# Designing a nanobody against ribosomal protein bS20

The target is bS20, a bacterial protein that binds RNA in the small ribosomal subunit. The site is mostly helical and rich in lysine and arginine, with polar, acidic and hydrophobic side chains among them.

Target sequence: MPRRRTSLKSNRVNKRKHTRNLKIKVQLKKTAKKFQELLSEKNFAEAKTFIAKVFSQLDKAAKKNIIHPATANRRKSRLTRRLSKAA

Starting nanobody (VHH) sequence: QVQLVESGGALVQPGGSLRLSCAASGFSLRPSDMRWYRQAPGKEREWVAGILSSKNWPSYEDSVEGRFTISRDDARNTVYLQMNSLKPEDTAVYYCAAVQDVGPKSERTYWGQGTQVTVSS

Computed backbone of the complex, before any changes:
């Protein structure tokens, strides 16, 4: 049974983490969408460069425990395969 | 001054094993997320494996998972790729990369020159 955090400090920390996590999730979604757009436009030169940015954001999310490391692994593998098949 | 140098590439028979090394000089690998890539003749460079600077979490592309193992030795400033059960499809130049945060929304990637792995009977 969770007990009341004893102070406003605990509540403030939880709100900051939630806001940070949302920002990271939003940015990850945005960069993943842009990568997919680059593939759809057949802009493979830029897609090859941009995939590294998506990887870094997946790694950041995993480091901050926003997504599970196994999830980040699967997404990186899928992105790699998409680029290999499209090019 | 700043350099990543891969080594350990060789000609090996199918089913064989190799261990690649990637040594850094002029900078520390400790804050870096390390990745291995490979590029087969006539194909695009593709991600193979990575290991995060924090949490020490390895990750692998599906086709190599279970056969390859990435590891790091920060004291020796080196990352390794142990490759087992090698197949002809693994033939490629293997590159290591070090990725570091250098500021908000900014990162730097260092690349090695590559080491050739050939799997052939």
């Amino acid at each position: 049974m969770p007990r009341r955090r004893t102070s406003l400090k605990s509540n403030r920390v939880n709100k900051r983490k939630h806001t940070r996590n949302l920002k990271i999730k939003v940015q990850l979604k945005k960069t993943a969408k842009k990568f997919q757009e680059l593939l759809s436009e057949k802009n493979f030169a830029e897609a090859k460069t941009f995939i590294a940015k998506v990887f870094s954001q997946l790694d950041k999310a995993a480091k901050k425990n926003i997504i599970h490391p196994a999830t980040a692994n699967r997404r990186k593998s899928r992105l790699t395969r998409r680029l290999s098949k499209a090019a | 001054q700043v350099q990543l140098v891969e080594s350990g590439g060789a000609l090996v028979q199918p089913g064989g094993s190799l261990r690649l090394s990637c040594a850094a000089s002029g900078f520390s690998l400790r804050p870096s997320d390390m990745r291995w890539y490979r590029q087969a003749p006539g194909k695009e460079r593709e991600w193979v494996a990575g290991i995060l600077s924090s949490k020490n979490w390895p990750s692998y592309e599906d086709s190599v998972e279970g056969r390859f193992t990435i590891s790091r030795d920060d004291a020796r400033n080196t990352v390794y790729l142990q490759m087992n059960s090698l197949k002809p499809e693994d033939t490629a130049v293997y590159y290591c990369a070090a990725v570091q945060d250098v500021g908000p929304k900014s990162e730097r990637t260092y690349w090695g020159q590559g080491t050739q792995v050939t799997v052939s009977s």

Every structure here is a prediction, and each verdict on binding is computed from those structures rather than measured. Numbering runs sequentially along each chain, with no antibody scheme.

At the start, the binder's Asp33 and Arg35 form salt bridges with target Lys63 and Asp59, respectively. Its CDR2 loop lies along the target from Asp59 to Lys76, and its framework Trp47 rests against target Phe55. All mutations are in the binder, and each trial is compared with the baseline, the best design so far.

1. Problem: What do Ser54Val and Trp57Leu do in CDR2? Solution: They are predicted to destabilize the complex greatly. In the baseline, Ser54 grazes target Lys63, and Trp57 lies against target Ala62 and Pro69. The variant cannot be placed reliably. Leucine may cover too little of that nonpolar patch, though valine could share the blame.

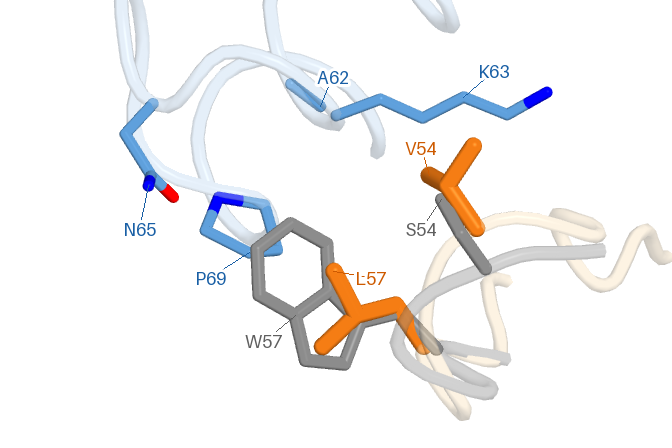
Trp57Leu and Ser54Val are overlaid on the baseline pose near target Ala62, Lys63 and Pro69, with old side chains gray, new ones orange and target residues blue. Each close-up shows one of several predicted models, with close polar atoms joined by dashes; a bond that most other predictions lack is treated as absent in the text.

2. Problem: How do Asp33Tyr in CDR1 and Ser53Glu in CDR2 fare? Solution: Predicted binding is far weaker. Tyrosine cannot keep Asp33's salt bridge to target Lys63, a residue Ser53 only brushes. No dependable pose emerges, so the new acid at 53 apparently fails to compensate.

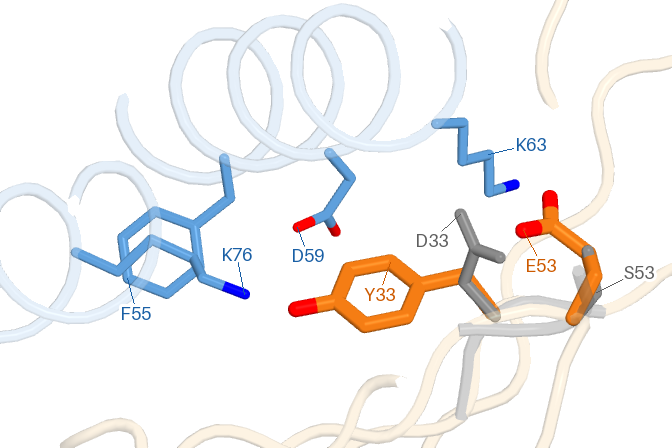
Asp33Tyr and Ser53Glu are overlaid on the baseline pose near target Asp59 and Lys63.

3. Problem: What about Ser53Thr with Ser59Thr? Solution: The modelled interface deteriorates sharply. Ser53 is peripheral, but Ser59 sits against target Asn73 and hydrogen-bonds to target Lys76. Threonine keeps the hydroxyl and adds a methyl, which might crowd CDR2, although the pose is too uncertain to tell.

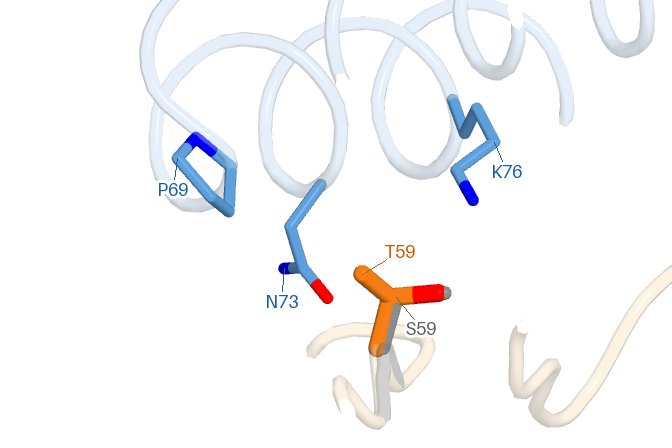
Ser59Thr is overlaid on the baseline pose beside target Asn73 and Lys76.

4. Problem: What follows from Leu52Trp and Ser53Met in CDR2? Solution: The pair is expected to hurt badly. Leu52 nestles against target Asp59 and Lys63, the partners of the CDR1 salt bridges. Extra bulk could disturb that cluster, but there is no trustworthy pose to confirm it.

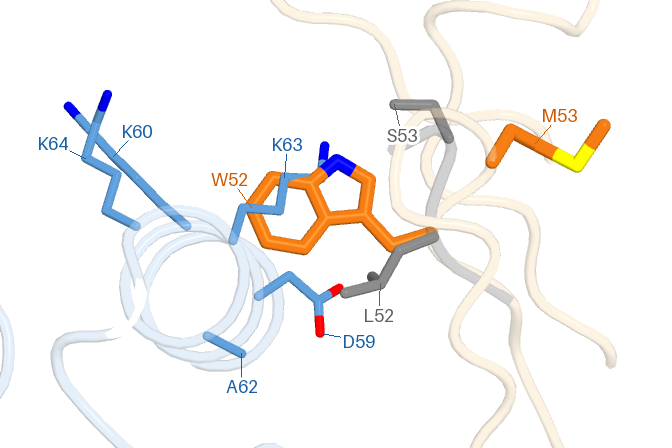
Leu52Trp and Ser53Met are superimposed on the baseline pose near target Asp59 and Lys63.

5. Problem: How does the complex respond to Ser53Ile and Ser59Asp? Solution: Predicted binding is much weaker. An acid might seem a natural replacement for Ser59 beside target Lys76, yet the variant finds no convincing placement. Its effect cannot be separated from that of isoleucine at 53.

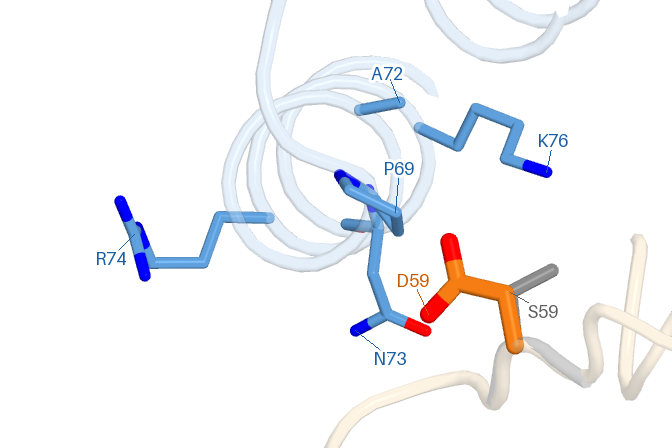
Ser59Asp is overlaid on the baseline pose near target Asn73, Arg74 and Lys76.

6. Problem: What happens with Ser54Asn in CDR2 and Lys105Ile in CDR3? Solution: The modelled interface improves, and both mutations enter the baseline. Asn54 makes fuller contact with target Lys63 than serine does. Lys105 has no consistent partner, whereas Ile105 leans on target Gln27 and makes a backbone hydrogen bond with target Lys53. Elsewhere, binder Asp62 gains a salt bridge to target Arg81, and binder Asp101 settles against target Lys60. The backbone bond to target Asn73 passes from binder Tyr60 to Pro58, while binder Glu107 loses its hydrogen bond to target Ser56. Removing a positive charge may let CDR3 approach this basic surface, though either mutation could be responsible.

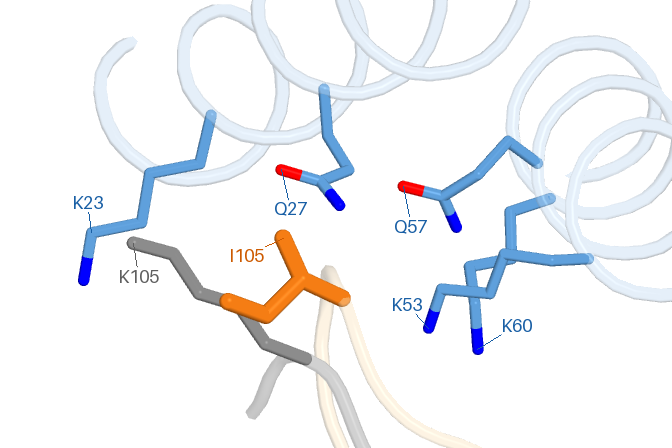
Lys105Ile appears near target Gln27 and Lys53, with the old binder laid onto the new pose.

7. Problem: What comes of Arg35Thr in CDR1 and Glu107Trp in CDR3? Solution: This is expected to be a far weaker binder. Arg35 bonds to target Ser56 and Asp59, while Glu107 bridges target Lys53 and Lys60. Neutral replacements cannot form those salt bridges, which plausibly explains why no reliable pose appears.

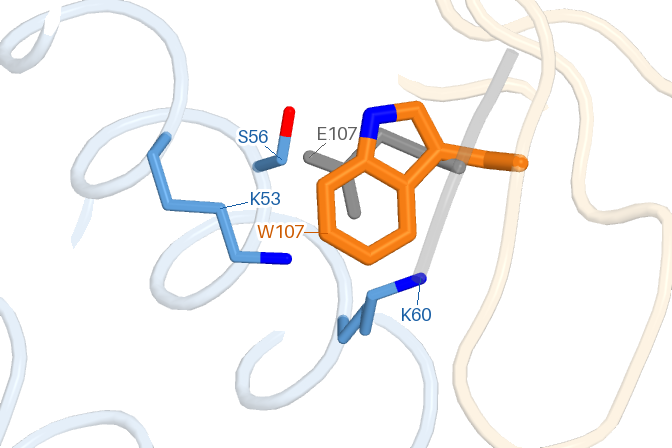
Glu107Trp is overlaid on the baseline pose beside target Lys53, Ser56 and Lys60.

8. Problem: Where do Ile105Lys and Glu107Tyr lead? Solution: They are predicted to destabilize the complex severely. The binder adopts a different pose, with Lys105 against target Asn43 and Tyr107 against target Phe44 and Ala87. Adding a positive charge while removing a negative one probably makes CDR3 a poor match for target Lys53 and Lys60.

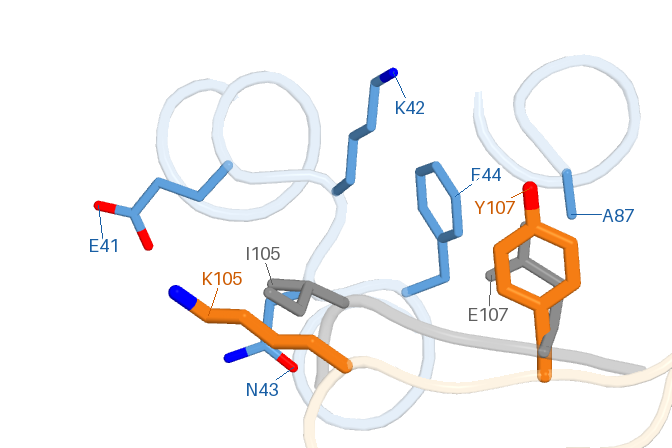
Ile105Lys and Glu107Tyr appear near target Asn43, Phe44 and Ala87, with the old binder laid onto the new pose.

9. Problem: How do Lys55Val in CDR2 and Pro104Leu in CDR3 perform? Solution: Predicted binding is far weaker. Lys55 touches target Lys63 and hydrogen-bonds to target Asn65. Pro104 meets target Arg20 and Lys23, with a backbone bond to target Gln57. The variant's placement is uncertain, but losing lysine's reach or proline's rigidity could matter.

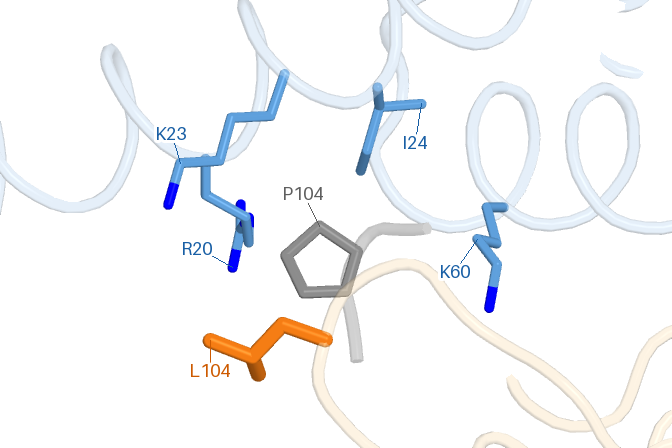
Pro104Leu is superimposed on the baseline pose near target Arg20, Lys23 and Ile24.

10. Problem: What is the effect of Trp57Met with Asp101Glu? Solution: The modelled interface deteriorates greatly. Trp57 rests on target His68 and Pro69, and CDR3's Asp101 bridges target Lys60 and Lys63. Hydrophobicity and charge are preserved, yet no firm pose results, suggesting that shape or length matters at one or both positions.

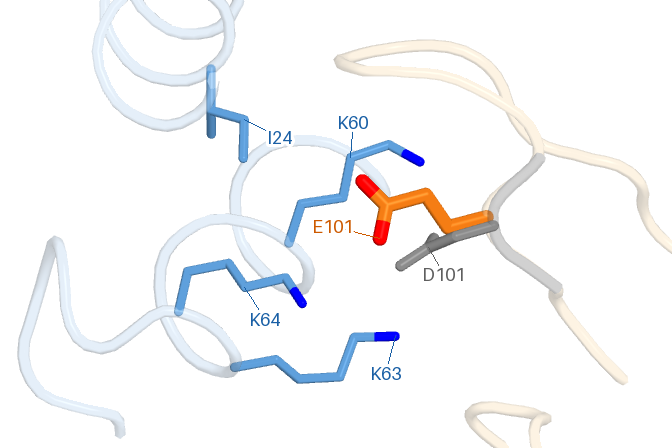
Asp101Glu is overlaid on the baseline pose beside target Lys60 and Lys63.

11. Problem: What do two arginines, Lys55Arg and Ile105Arg, bring? Solution: They are expected to hurt substantially. Arg55 keeps the hydrogen bond to target Asn65 but loses contact with target Lys63. Arg105 hydrogen-bonds to target Gln27 but gives up the backbone bond to target Lys53. Binder Asp101 also loses its salt bridge to target Lys63, so added positive charge may unsettle CDR3.

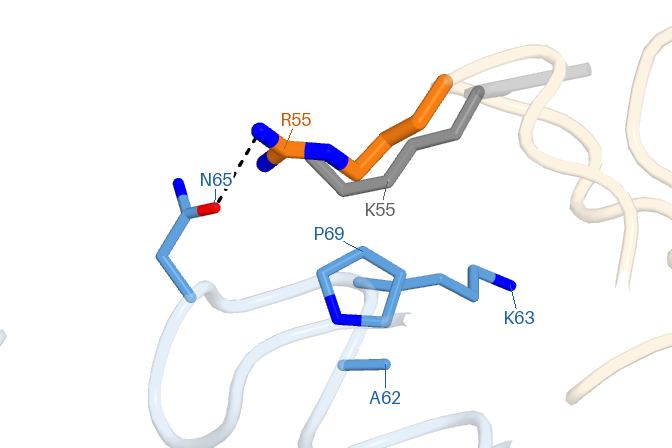
Lys55Arg is shown with target Lys63 and Asn65.

12. Problem: How about Leu52Val with Ser106Glu? Solution: The variant is expected to be a much weaker binder. It has no dependable pose. Valine may fall short of leucine's contacts with target Asp59 and Lys63. In CDR3, Ser106 bonds to target Lys60 through the backbone, so an acidic side chain need not add anything.

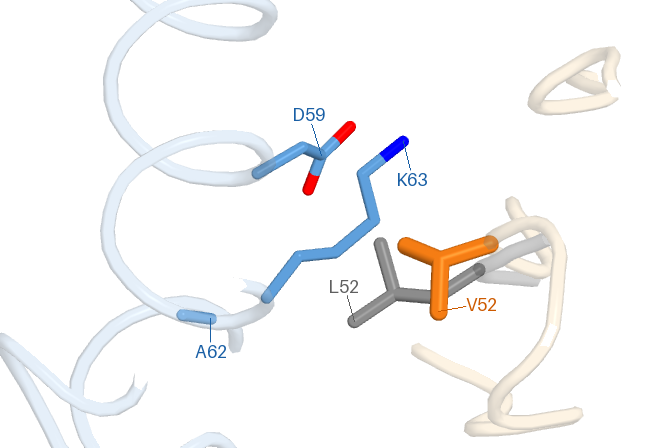
Leu52Val is shown beside target Asp59, Ala62 and Lys63.

13. Problem: What results from Arg35Gln and Asp101Ser? Solution: They are predicted to destabilize the complex heavily. Both replacements are polar, but neither can reproduce the salt bridges from Arg35 to target Asp59 or from Asp101 to target Lys60 and Lys63. That loss may be why the binder cannot be placed with confidence.

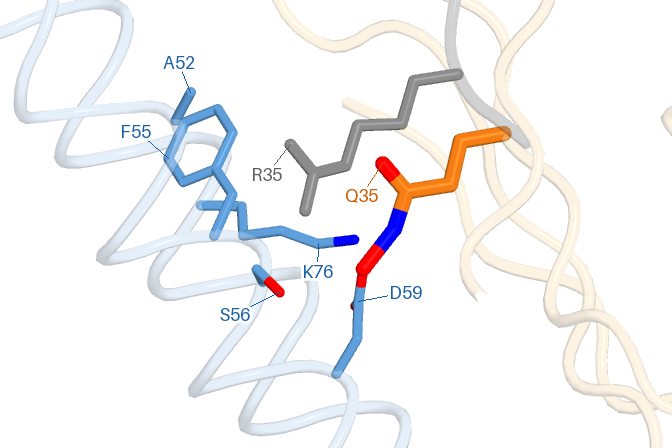
Arg35Gln is shown with target Phe55, Ser56 and Asp59.

14. Problem: What happens under Asp33Lys and Ile105Asp? Solution: Predicted binding is far weaker. Lysine at 33 could relieve repulsion from target Asp59, but it sacrifices the salt bridge to target Lys63. Aspartate at 105 removes the nonpolar surface facing target Gln27. Without a credible pose, either explanation remains tentative.

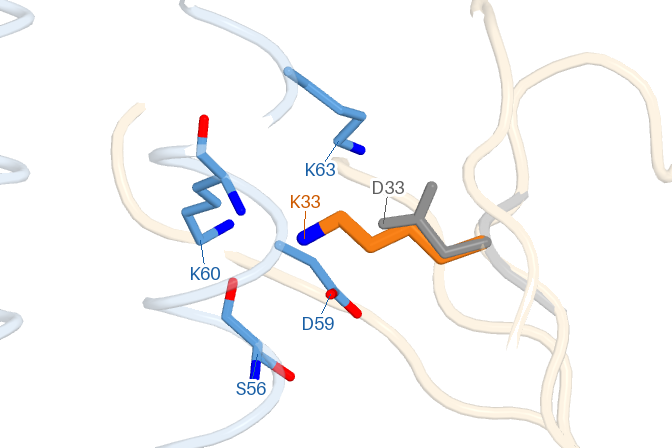
Asp33Lys is overlaid on the baseline pose near target Asp59 and Lys63.

15. Problem: How do Ser59Asn and Glu107Asp compare with the baseline? Solution: The modelled interface deteriorates markedly. Asn59 keeps the hydrogen bond to target Lys76 but not the one to target Asn73. Asp107 bonds to target Ser56 and Lys60 but no longer bridges to target Lys53, perhaps because it is shorter. Backbone bonds from binder Pro58 and Ile105 also disappear.

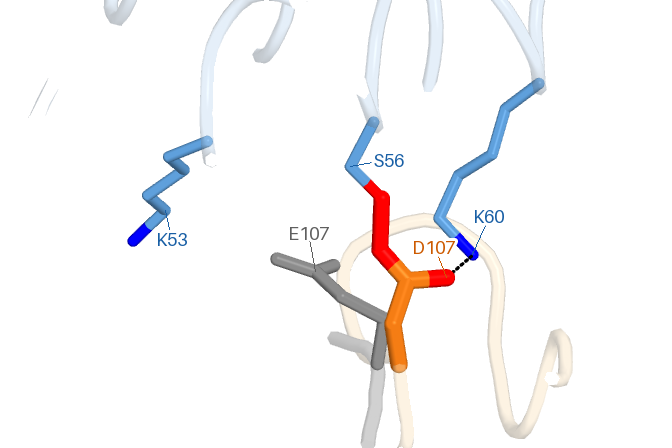
Glu107Asp is shown with target Lys53, Ser56 and Lys60.

16. Problem: What do Pro104Ser and Glu107Gln do to CDR3? Solution: They are expected to hurt greatly. Ser104 trades proline's contacts with target Arg20, Lys23 and Gln57 for a backbone bond to target Lys60. Gln107 still touches target Ser56 but has no salt bridges. Binder Ile105 and Ser106 lose their backbone bonds too, suggesting that the loop's contacts depend on one another.

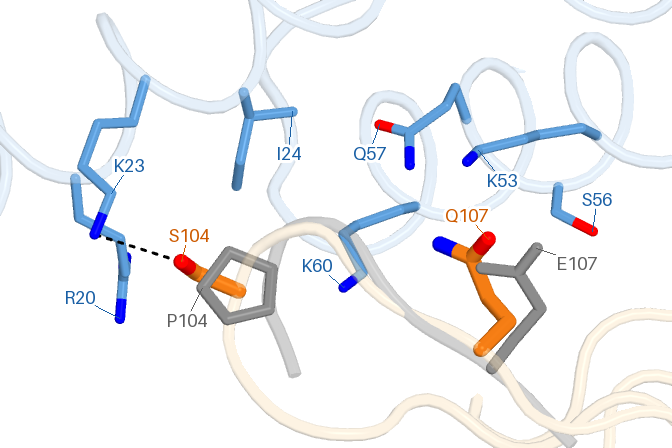
Pro104Ser and Glu107Gln are shown among target Arg20, Lys23, Lys53 and Lys60.

17. Problem: What about Ser59Arg with Pro104Ala? Solution: This is expected to be a far weaker binder. Its pose is unresolved. Arginine would bring bulk and positive charge near target Lys76, while alanine lacks the ring that meets target Arg20 and Lys23. Either could be costly.

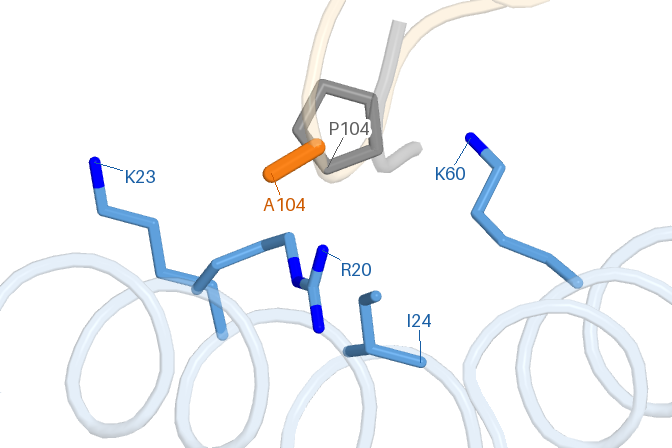
Pro104Ala is shown near target Arg20, Lys23 and Ile24.

18. Problem: How do Asp101Tyr and Gly103Ser play out in CDR3? Solution: Predicted binding is much weaker. Tyr101 lies against target Ser56, Lys60 and Lys63 and hydrogen-bonds to that serine's backbone. Ser103 retains glycine's backbone bond to target Lys60. New hydrogen bonds form elsewhere, but Asp101's salt bridges vanish and binder Leu52 leaves target Lys63. The added contacts seem a poor exchange for charge pairing.

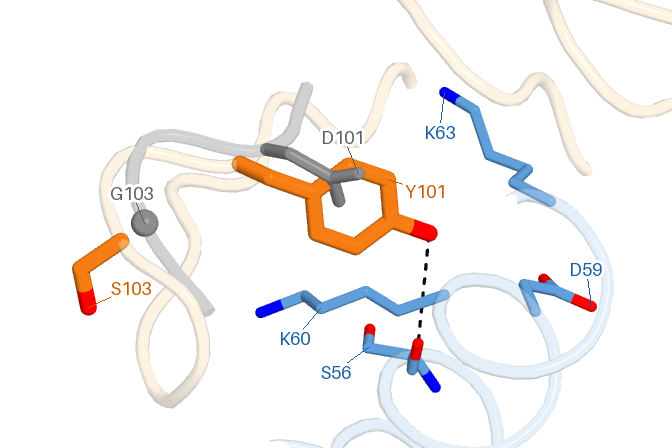
Asp101Tyr and Gly103Ser are shown with target Ser56, Lys60 and Lys63.

19. Problem: What follows from Val102Thr and Ile105Val in CDR3? Solution: They are predicted to stabilize the complex, and both join the baseline. Position 102 has no consistent target partner before or after, and Val105 preserves isoleucine's contact with target Gln27 and backbone bond to target Lys53. The contacts do not explain the gain.

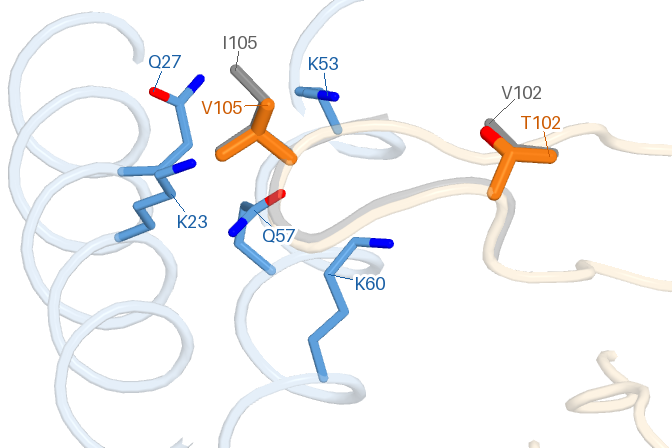
Ile105Val and Val102Thr are shown with target Gln27, Lys53 and Gln57.

The best design overall comes from trial 19, and its predicted binding is far stronger than the start's. Relative to the start, it carries Ser54Asn, Val102Thr and Lys105Val.

Final sequence: QVQLVESGGALVQPGGSLRLSCAASGFSLRPSDMRWYRQAPGKEREWVAGILSNKNWPSYEDSVEGRFTISRDDARNTVYLQMNSLKPEDTAVYYCAAVQDTGPVSERTYWGQGTQVTVSS

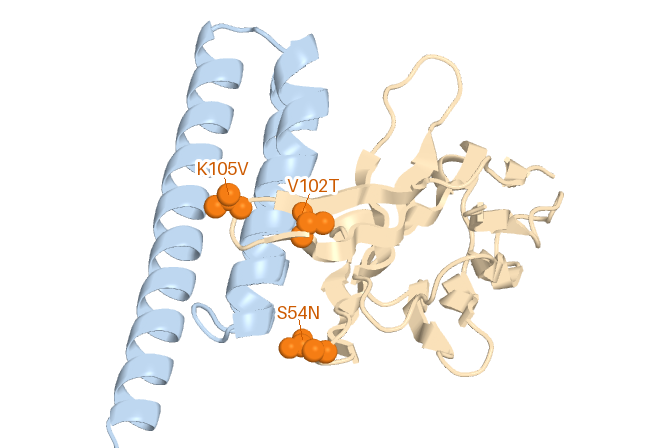
The whole final complex has the target in pale blue, the binder in pale orange and side chains that differ from the start as orange spheres.

So what does bS20 want from a binder? Because the mutations come in pairs, preferences at single positions are inferences. The predictions favor precisely placed charges: binder Asp33 facing target Lys63, Asp101 facing target Lys60 and Lys63, Glu107 reaching target Lys53 and Lys60, and Arg35 paired with target Asp59. In the binder's framework, Glu44 and Asp62 pair with target Lys48 and Arg81, and Trp47 covers target Phe55, though no trial tests these.

Around those charges, the predictions favor a close fit. In CDR2, that means leucine at 52, lysine at 55, tryptophan at 57 against target Pro69, and a small serine at 59 beside target Asn73 and Lys76. In CDR3, it means proline at 104 and a branched nonpolar residue at 105 against target Gln27, with the loop's backbone hydrogen bonds intact. They argue against adding positive charge to CDR3, crowding CDR2, or neutralizing or resizing the side chains that form salt bridges.